# A nanobody against Immunity protein 50

A leucine lies exposed on a strand of Immunity protein 50, in a hydrophobic patch bordered by acidic side chains. What should a nanobody bring to such a surface?

Target sequence: MNVKVADILDENRVVVQVERNEFIAEWDGDKPERNESYAVEMDIDDELIWKTNICFSSENDNVIIQKDKGIKIVAKLDYNSEDNLATLKVYDSIVLIDIEGIKQDISNEWVEINCDSIRVSNINL

Starting nanobody: EVQLVESGGGLVQPGGSLTLSCAASGFTIDNYLMAWYRQAPGKKRELVAGIIGKRTTFYMDSVKGRFTISRDNAKNSVYLQMNSLRAEDTAVYYCATLDYRKSGYRFRQGLMLWGQGTLVTVSS

Every structure and every effect on binding here comes from computation rather than experiment. Numbering is sequential along each chain, with no antibody scheme, and residues belong to the binder unless marked as the target's.

That leucine, target Leu96, starts out covered by Tyr100 and Phe107 of the binding loop CDR3. CDR2 meets target Glu82, Asp83 and Leu85. Each design modifies the working design, initially this nanobody, and only improvements are carried forward.

## The CDR1 and CDR2 side

Problem: Does the p.Leu33Ile variant lose affinity for the target?

Solution: Yes, predicted affinity is lost. Leu33 in CDR1 only grazes target Leu96, and the isoleucine variant cannot be placed reliably. Branching near the backbone may fit poorly here, but no contacts are available to confirm it.

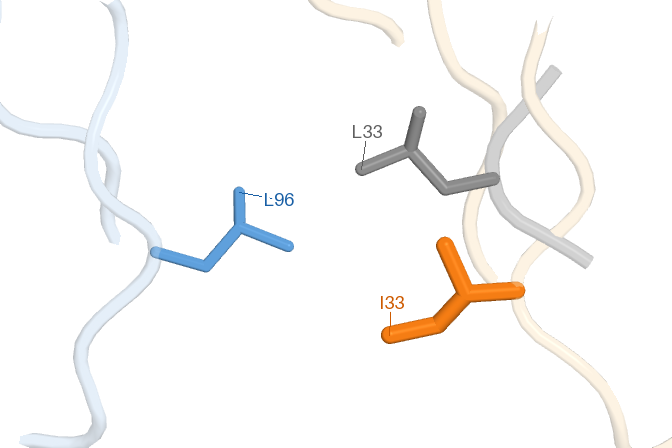
The p.Leu33Ile substitution beside target Leu96, with the old side chain gray, the new one orange and the target blue. Throughout, dashed lines are the polar contacts of just the one model drawn; the description keeps to bonds found in a majority of the models.

Problem: How does p.Lys54Tyr + p.Arg106His affect recognition of the target?

Solution: Predicted recognition suffers. Beforehand, the Lys54 backbone hydrogen-bonds to target Asp83, while Arg106 lies against target Asp45 and bonds to its backbone. No dependable complex emerges afterwards. Removing positive charge near acids could be costly, though neither substitution is tested alone.

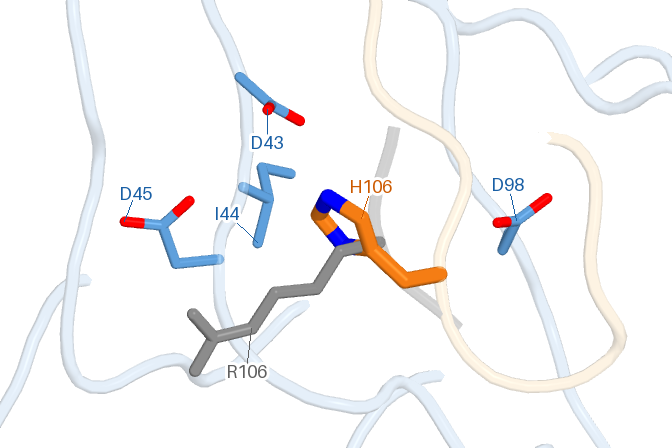
The p.Arg106His substitution near target Asp43, Ile44, Asp45 and Asp98.

Problem: What's the verdict on p.Asp30Ser?

Solution: Favourable: modelled binding improves, and Ser30 enters the working design. Neither residue at this CDR1 position holds a steady contact. Elsewhere, Lys54 settles against target Glu82 and Tyr37 loses its hydrogen bond to target Glu41, which does not clearly explain the gain.

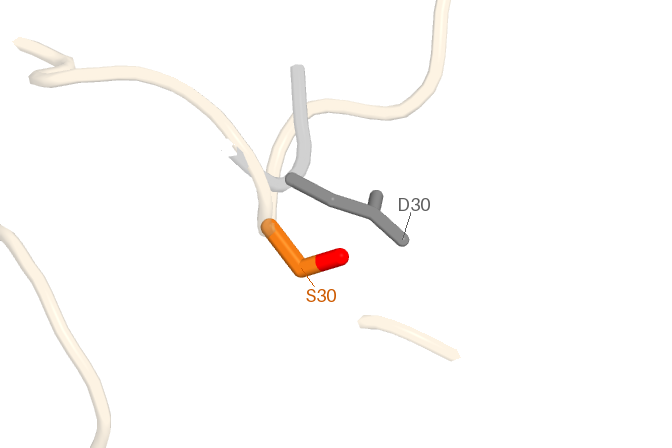
The p.Asp30Ser substitution, with no target residue close enough to draw.

## CDR2 and CDR3 across the strands

Problem: Does p.Ile52Val + p.Arg55Lys + p.Phe107Ile + p.Gly110Glu sacrifice binding strength?

Solution: No, computed strength improves, and all four are carried forward. Val52 still rests on target Leu85, Lys55 keeps the salt bridge to target Glu82, and Ile107 covers target Leu96, Ile97 and Asp98 as phenylalanine did. Glu110 finds no lasting partner.

The unchanged Gln109 gains hydrogen bonds to target Asp43 and the backbone of target Leu96. Smaller hydrophobic side chains may let the loops seat better, but no single substitution can take the credit.

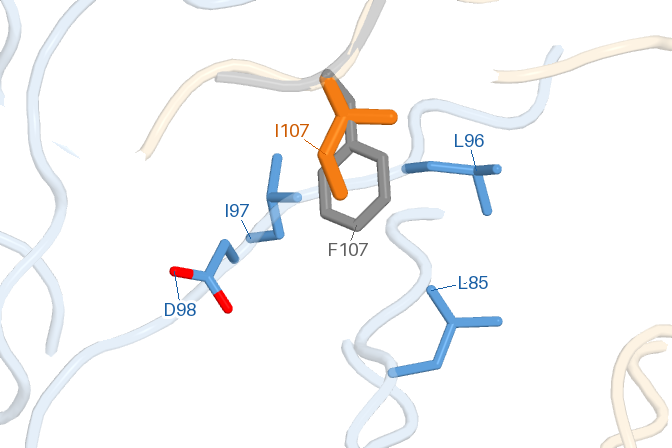
The p.Phe107Ile substitution among target Leu85, Leu96, Ile97 and Asp98.

Problem: Is the p.Gly53Asn + p.Arg108His variant predicted to bind more strongly?

Solution: No, it is predicted to bind more weakly. His108 hydrogen-bonds to target Asp43 but gives up arginine's salt bridge to target Asp45. Asn53, like glycine, only brushes target Asp83, yet Lys54 and Lys55 lose their backbone bonds to that aspartate. Either loop could be responsible.

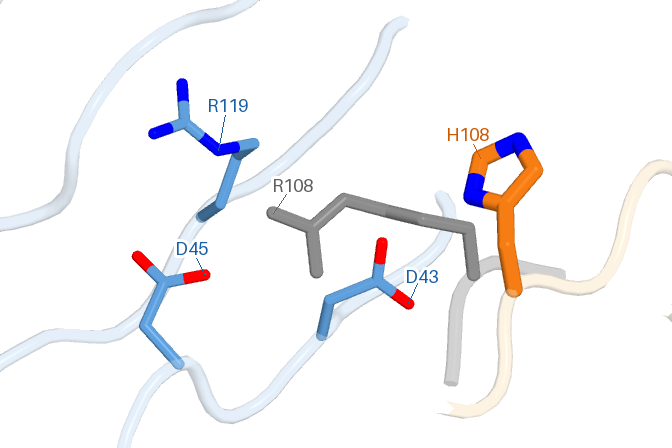
The p.Arg108His substitution near target Asp43, Asp45 and Arg119.

Problem: Does binding survive p.Lys55Arg + p.Leu98Asn + p.Tyr105Arg + p.Gln109Glu intact?

Solution: No, predicted binding weakens greatly. The binder shifts, although Arg55 keeps the bridge to target Glu82 and Arg105 forms one with target Asp98. Asn98 loses a faint contact with target Glu41, and Glu109 loses glutamine's bonds to the target backbone at Ile94 and Leu96. A carboxylate cannot donate hydrogen bonds as an amide does, which may contribute.

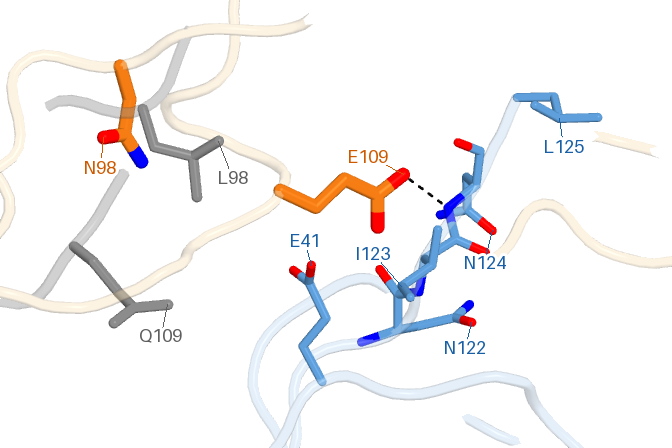
The p.Gln109Glu + p.Leu98Asn substitutions near target Glu41, Ile123 and Leu125, with the old binder laid onto the new pose.

## Around the hydrophobic patch

Problem: Does the p.Leu33His + p.Thr56Lys variant lose affinity?

Solution: Yes, the computed loss is large. In the working design, Leu33 rests on target Leu96 and Thr56 hydrogen-bonds to target Asn80 and Asp83. The variant has no trustworthy placement. Plausibly, polar histidine suits the patch poorly, or long lysine cannot replace threonine's compact hydroxyl.

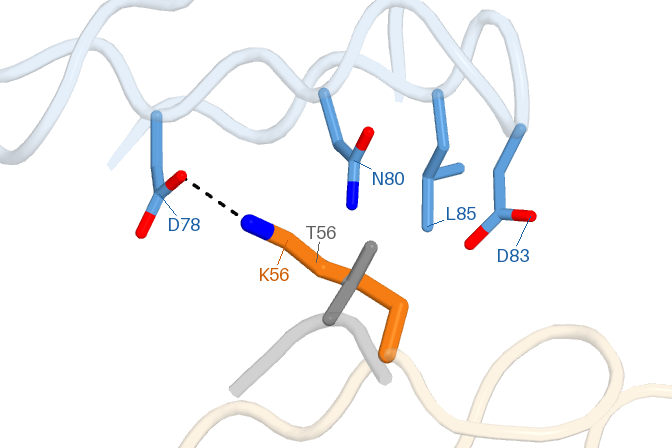
The p.Thr56Lys substitution near target Asp78, Asn80, Asp83 and Leu85.

Problem: What does p.Leu98Asp + p.Arg106Lys + p.Leu111Val + p.Met112Tyr do to recognition?

Solution: Modelled recognition looks essentially the same, so the working design stands. Asp98 brings negative charge near target Glu41, while Val111 trades packing against target Ile123 and Leu125 for a backbone bond to that glutamate. Lys106 stays against target Asp45, and Tyr112 has no stable contact. Gains and losses along CDR3 may cancel.

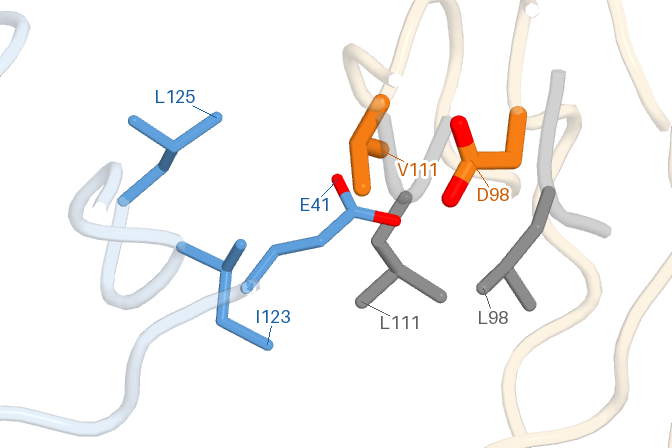
The p.Leu111Val + p.Leu98Asp substitutions near target Glu41, Ile123 and Leu125.

Problem: What's the verdict on p.Leu33Phe + p.Lys55Ser?

Solution: Neutral, with predicted binding unchanged. Phe33 keeps the hydrophobic contact with target Leu96. Ser55 exchanges the salt bridge for hydrogen bonds to target Asn80 and Glu82, and its backbone still holds target Asp83. Arg108 also loses its bridge to target Asp45, suggesting that this bridge is dispensable.

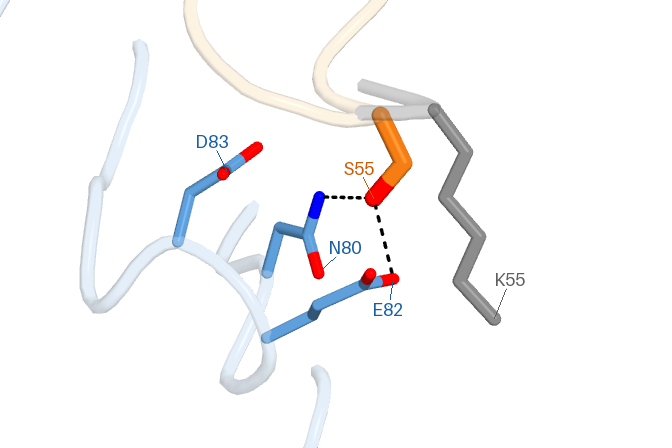
The p.Lys55Ser substitution beside target Asn80, Glu82 and Asp83.

## The acidic rim and adjoining strands

Problem: Does p.Lys54Glu + p.Tyr105Arg sacrifice binding strength?

Solution: No, computed strength is preserved, though neither substitution is kept. Glu54 retains the bond to target Asp83, which uses the binder's backbone and so can survive a charge reversal. Arg105 leaves target Glu47 to form salt bridges with target Asp98 and Glu100, without net benefit for the pair.

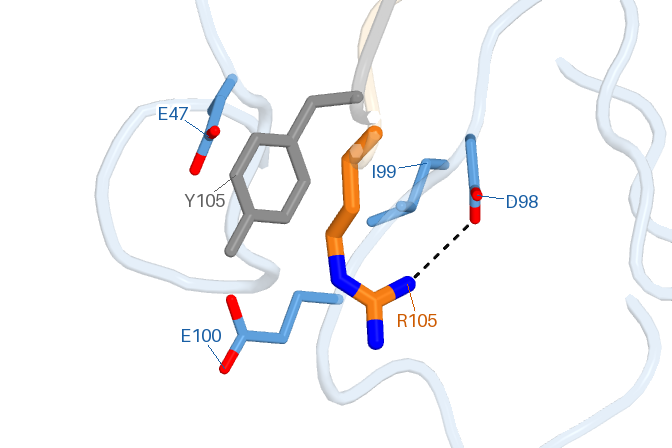
The p.Tyr105Arg substitution near target Glu47, Asp98, Ile99 and Glu100.

Problem: Is the p.Ser30Asp + p.Val52Ile + p.Lys55Arg + p.Tyr105Gly variant predicted to bind more strongly?

Solution: No, weaker binding is expected. The first three restore starting residues with their contacts unchanged. Gly105 swaps packing against target Glu47 for backbone bonds to target Leu48 and Asp98, while the binder shifts and Tyr100 leaves target Leu96. Undoing the helpful Ser30 may contribute, as may glycine's flexibility.

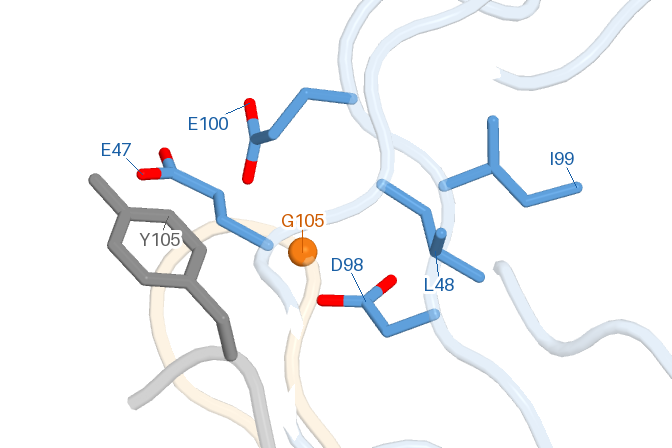
The p.Tyr105Gly substitution near target Glu47, Leu48, Asp98 and Glu100.

Problem: Does binding survive p.Leu33Val + p.Lys54Asn + p.Phe58Met + p.Gln109Asn intact?

Solution: No, modelled binding weakens sharply. Without a credible complex, we know only what is at stake: Leu33 against target Leu96, the Lys54 backbone at target Asp83, Phe58 against target Thr87 and Ile94, and the hydrogen bonds of Gln109. Asparagine keeps the amide but may be too short to reach those partners.

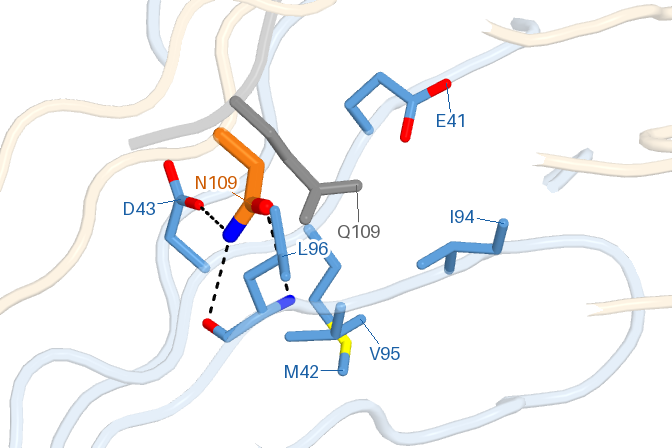
The p.Gln109Asn substitution near target Glu41, Asp43, Ile94 and Leu96.

Problem: Does the p.Lys55Gly + p.Tyr105Arg + p.Arg108Lys + p.Gln109Pro variant lose affinity?

Solution: Yes, predicted affinity falls steeply. Gly55 and Arg105 merely skim the target, and Lys108 lacks the bridge to target Asp45. Pro109, unable to donate hydrogen bonds, lies against target Ser121. The binder moves, taking Leu33 and Tyr100 off target Leu96, so the damage is probably shared.

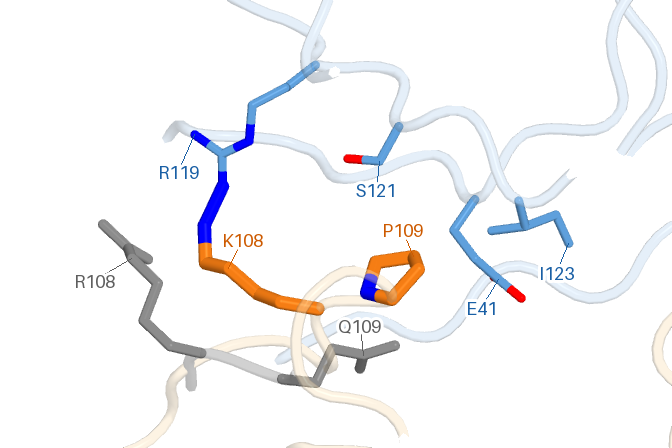
The p.Gln109Pro + p.Arg108Lys substitutions near target Glu41, Arg119, Ser121 and Ile123, with the old binder laid onto the new pose.

Problem: How does p.Lys55Glu affect recognition?

Solution: Predicted recognition is much the same. The salt bridge to target Glu82 becomes a meeting of like charges, yet the packing there and the backbone bond to target Asp83 persist. We can infer that charge matters less here than backbone placement.

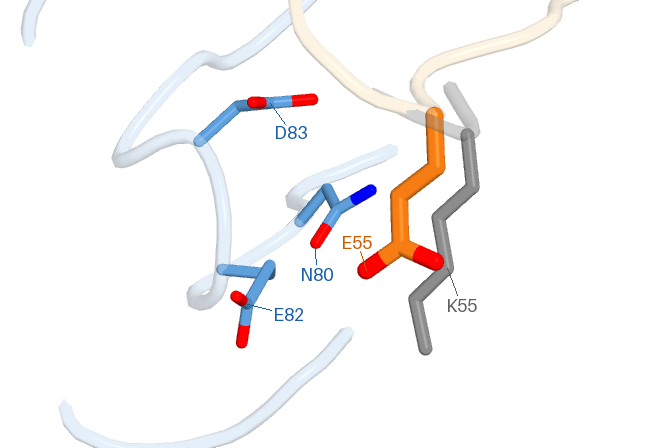
The p.Lys55Glu substitution beside target Asn80, Glu82 and Asp83.

Problem: What's the verdict on p.Tyr105Asp?

Solution: Neutral: computed binding holds level. Asp105 sits among target Glu47, Asp98 and Glu100, touching the glutamates despite their charge, while Gln109 rearranges its hydrogen bonds. Solvent may soften the repulsion at this rim.

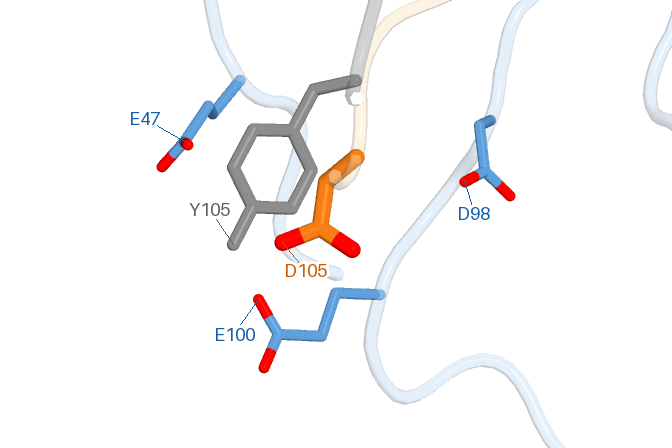
The p.Tyr105Asp substitution near target Glu47, Asp98 and Glu100.

## The centre and the periphery

Problem: Does p.Gln109Tyr sacrifice binding strength?

Solution: Yes, predicted strength drops. Gln109 hydrogen-bonds to target Glu41 and Asp43 and to the target backbone at Ile94 and Leu96. Tyrosine only leans on target Leu96, and elsewhere Leu33 and Val52 lose their packing. This lone substitution suggests that a bulky ring cannot replace the amide's network.

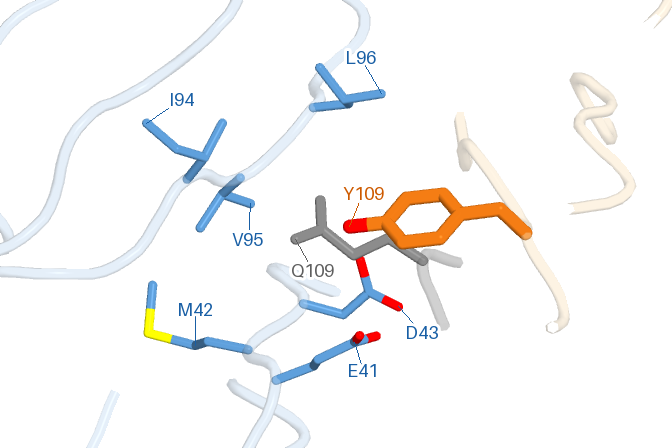
The p.Gln109Tyr substitution near target Glu41, Asp43, Ile94 and Leu96.

Problem: Is the p.Asn31Asp + p.Thr57Ile variant predicted to bind more strongly?

Solution: Yes, stronger binding is predicted, and this becomes the working design. Neither position 31 in CDR1 nor 57 in CDR2 steadily touches the target, before or after. However, Thr56 now rests on target Leu85 and Gln109 on target Leu96. The effect may be indirect, through loop shape, and cannot be assigned to either substitution.

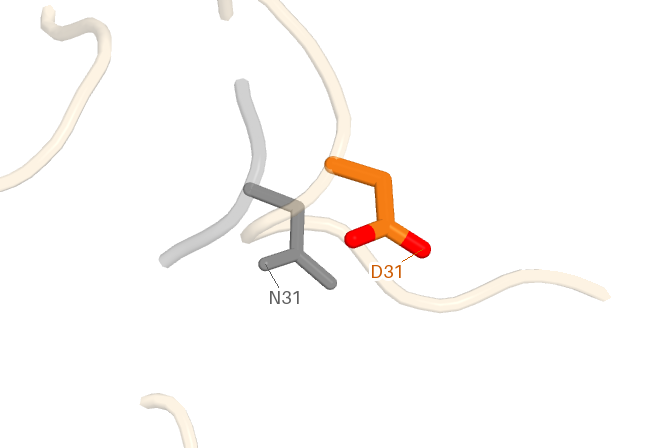
The p.Asn31Asp substitution, with no target residue close enough to draw.

## The whole interface

The best design carries p.Asp30Ser + p.Asn31Asp + p.Ile52Val + p.Arg55Lys + p.Thr57Ile + p.Phe107Ile + p.Gly110Glu. It is predicted to bind far better than the start, with moderate confidence in the modelled interface.

Final nanobody: EVQLVESGGGLVQPGGSLTLSCAASGFTISDYLMAWYRQAPGKKRELVAGIVGKKTIFYMDSVKGRFTISRDNAKNSVYLQMNSLRAEDTAVYYCATLDYRKSGYRIRQELMLWGQGTLVTVSS

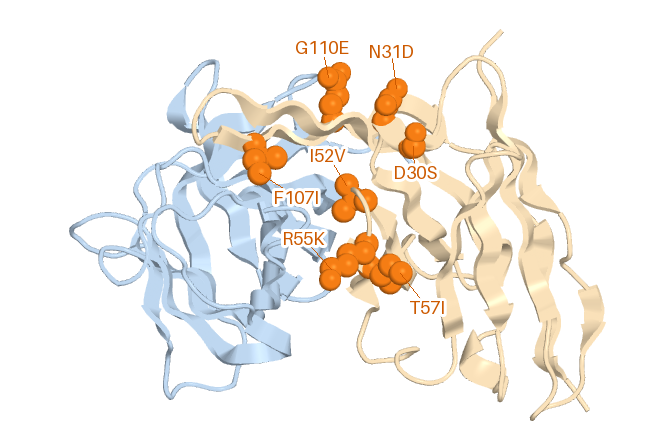
The final complex, with the target pale blue, the binder pale orange and side chains that differ from the start as orange spheres.

What, then, does this target want? The predictions favour hydrophobic cover for its patch: Leu33, Tyr100 and Ile107 over target Leu96, Val52 on target Leu85, and Leu47 and Phe58 on target Ile94. They also favour well-placed hydrogen bonds, from glutamine at 109 to the target strands and from Thr56 and the CDR2 backbone to target Asp83. Away from direct contact, they favour Ser30 and the pairing of Asp31 with Ile57.

Charge matching appears less important, since positions 55 and 105 accept acids beside acids. The predictions argue against isoleucine at 33 and against replacing Gln109, and, less certainly because other substitutions accompany them, against lysine at 56 or glycine at 55 or 105.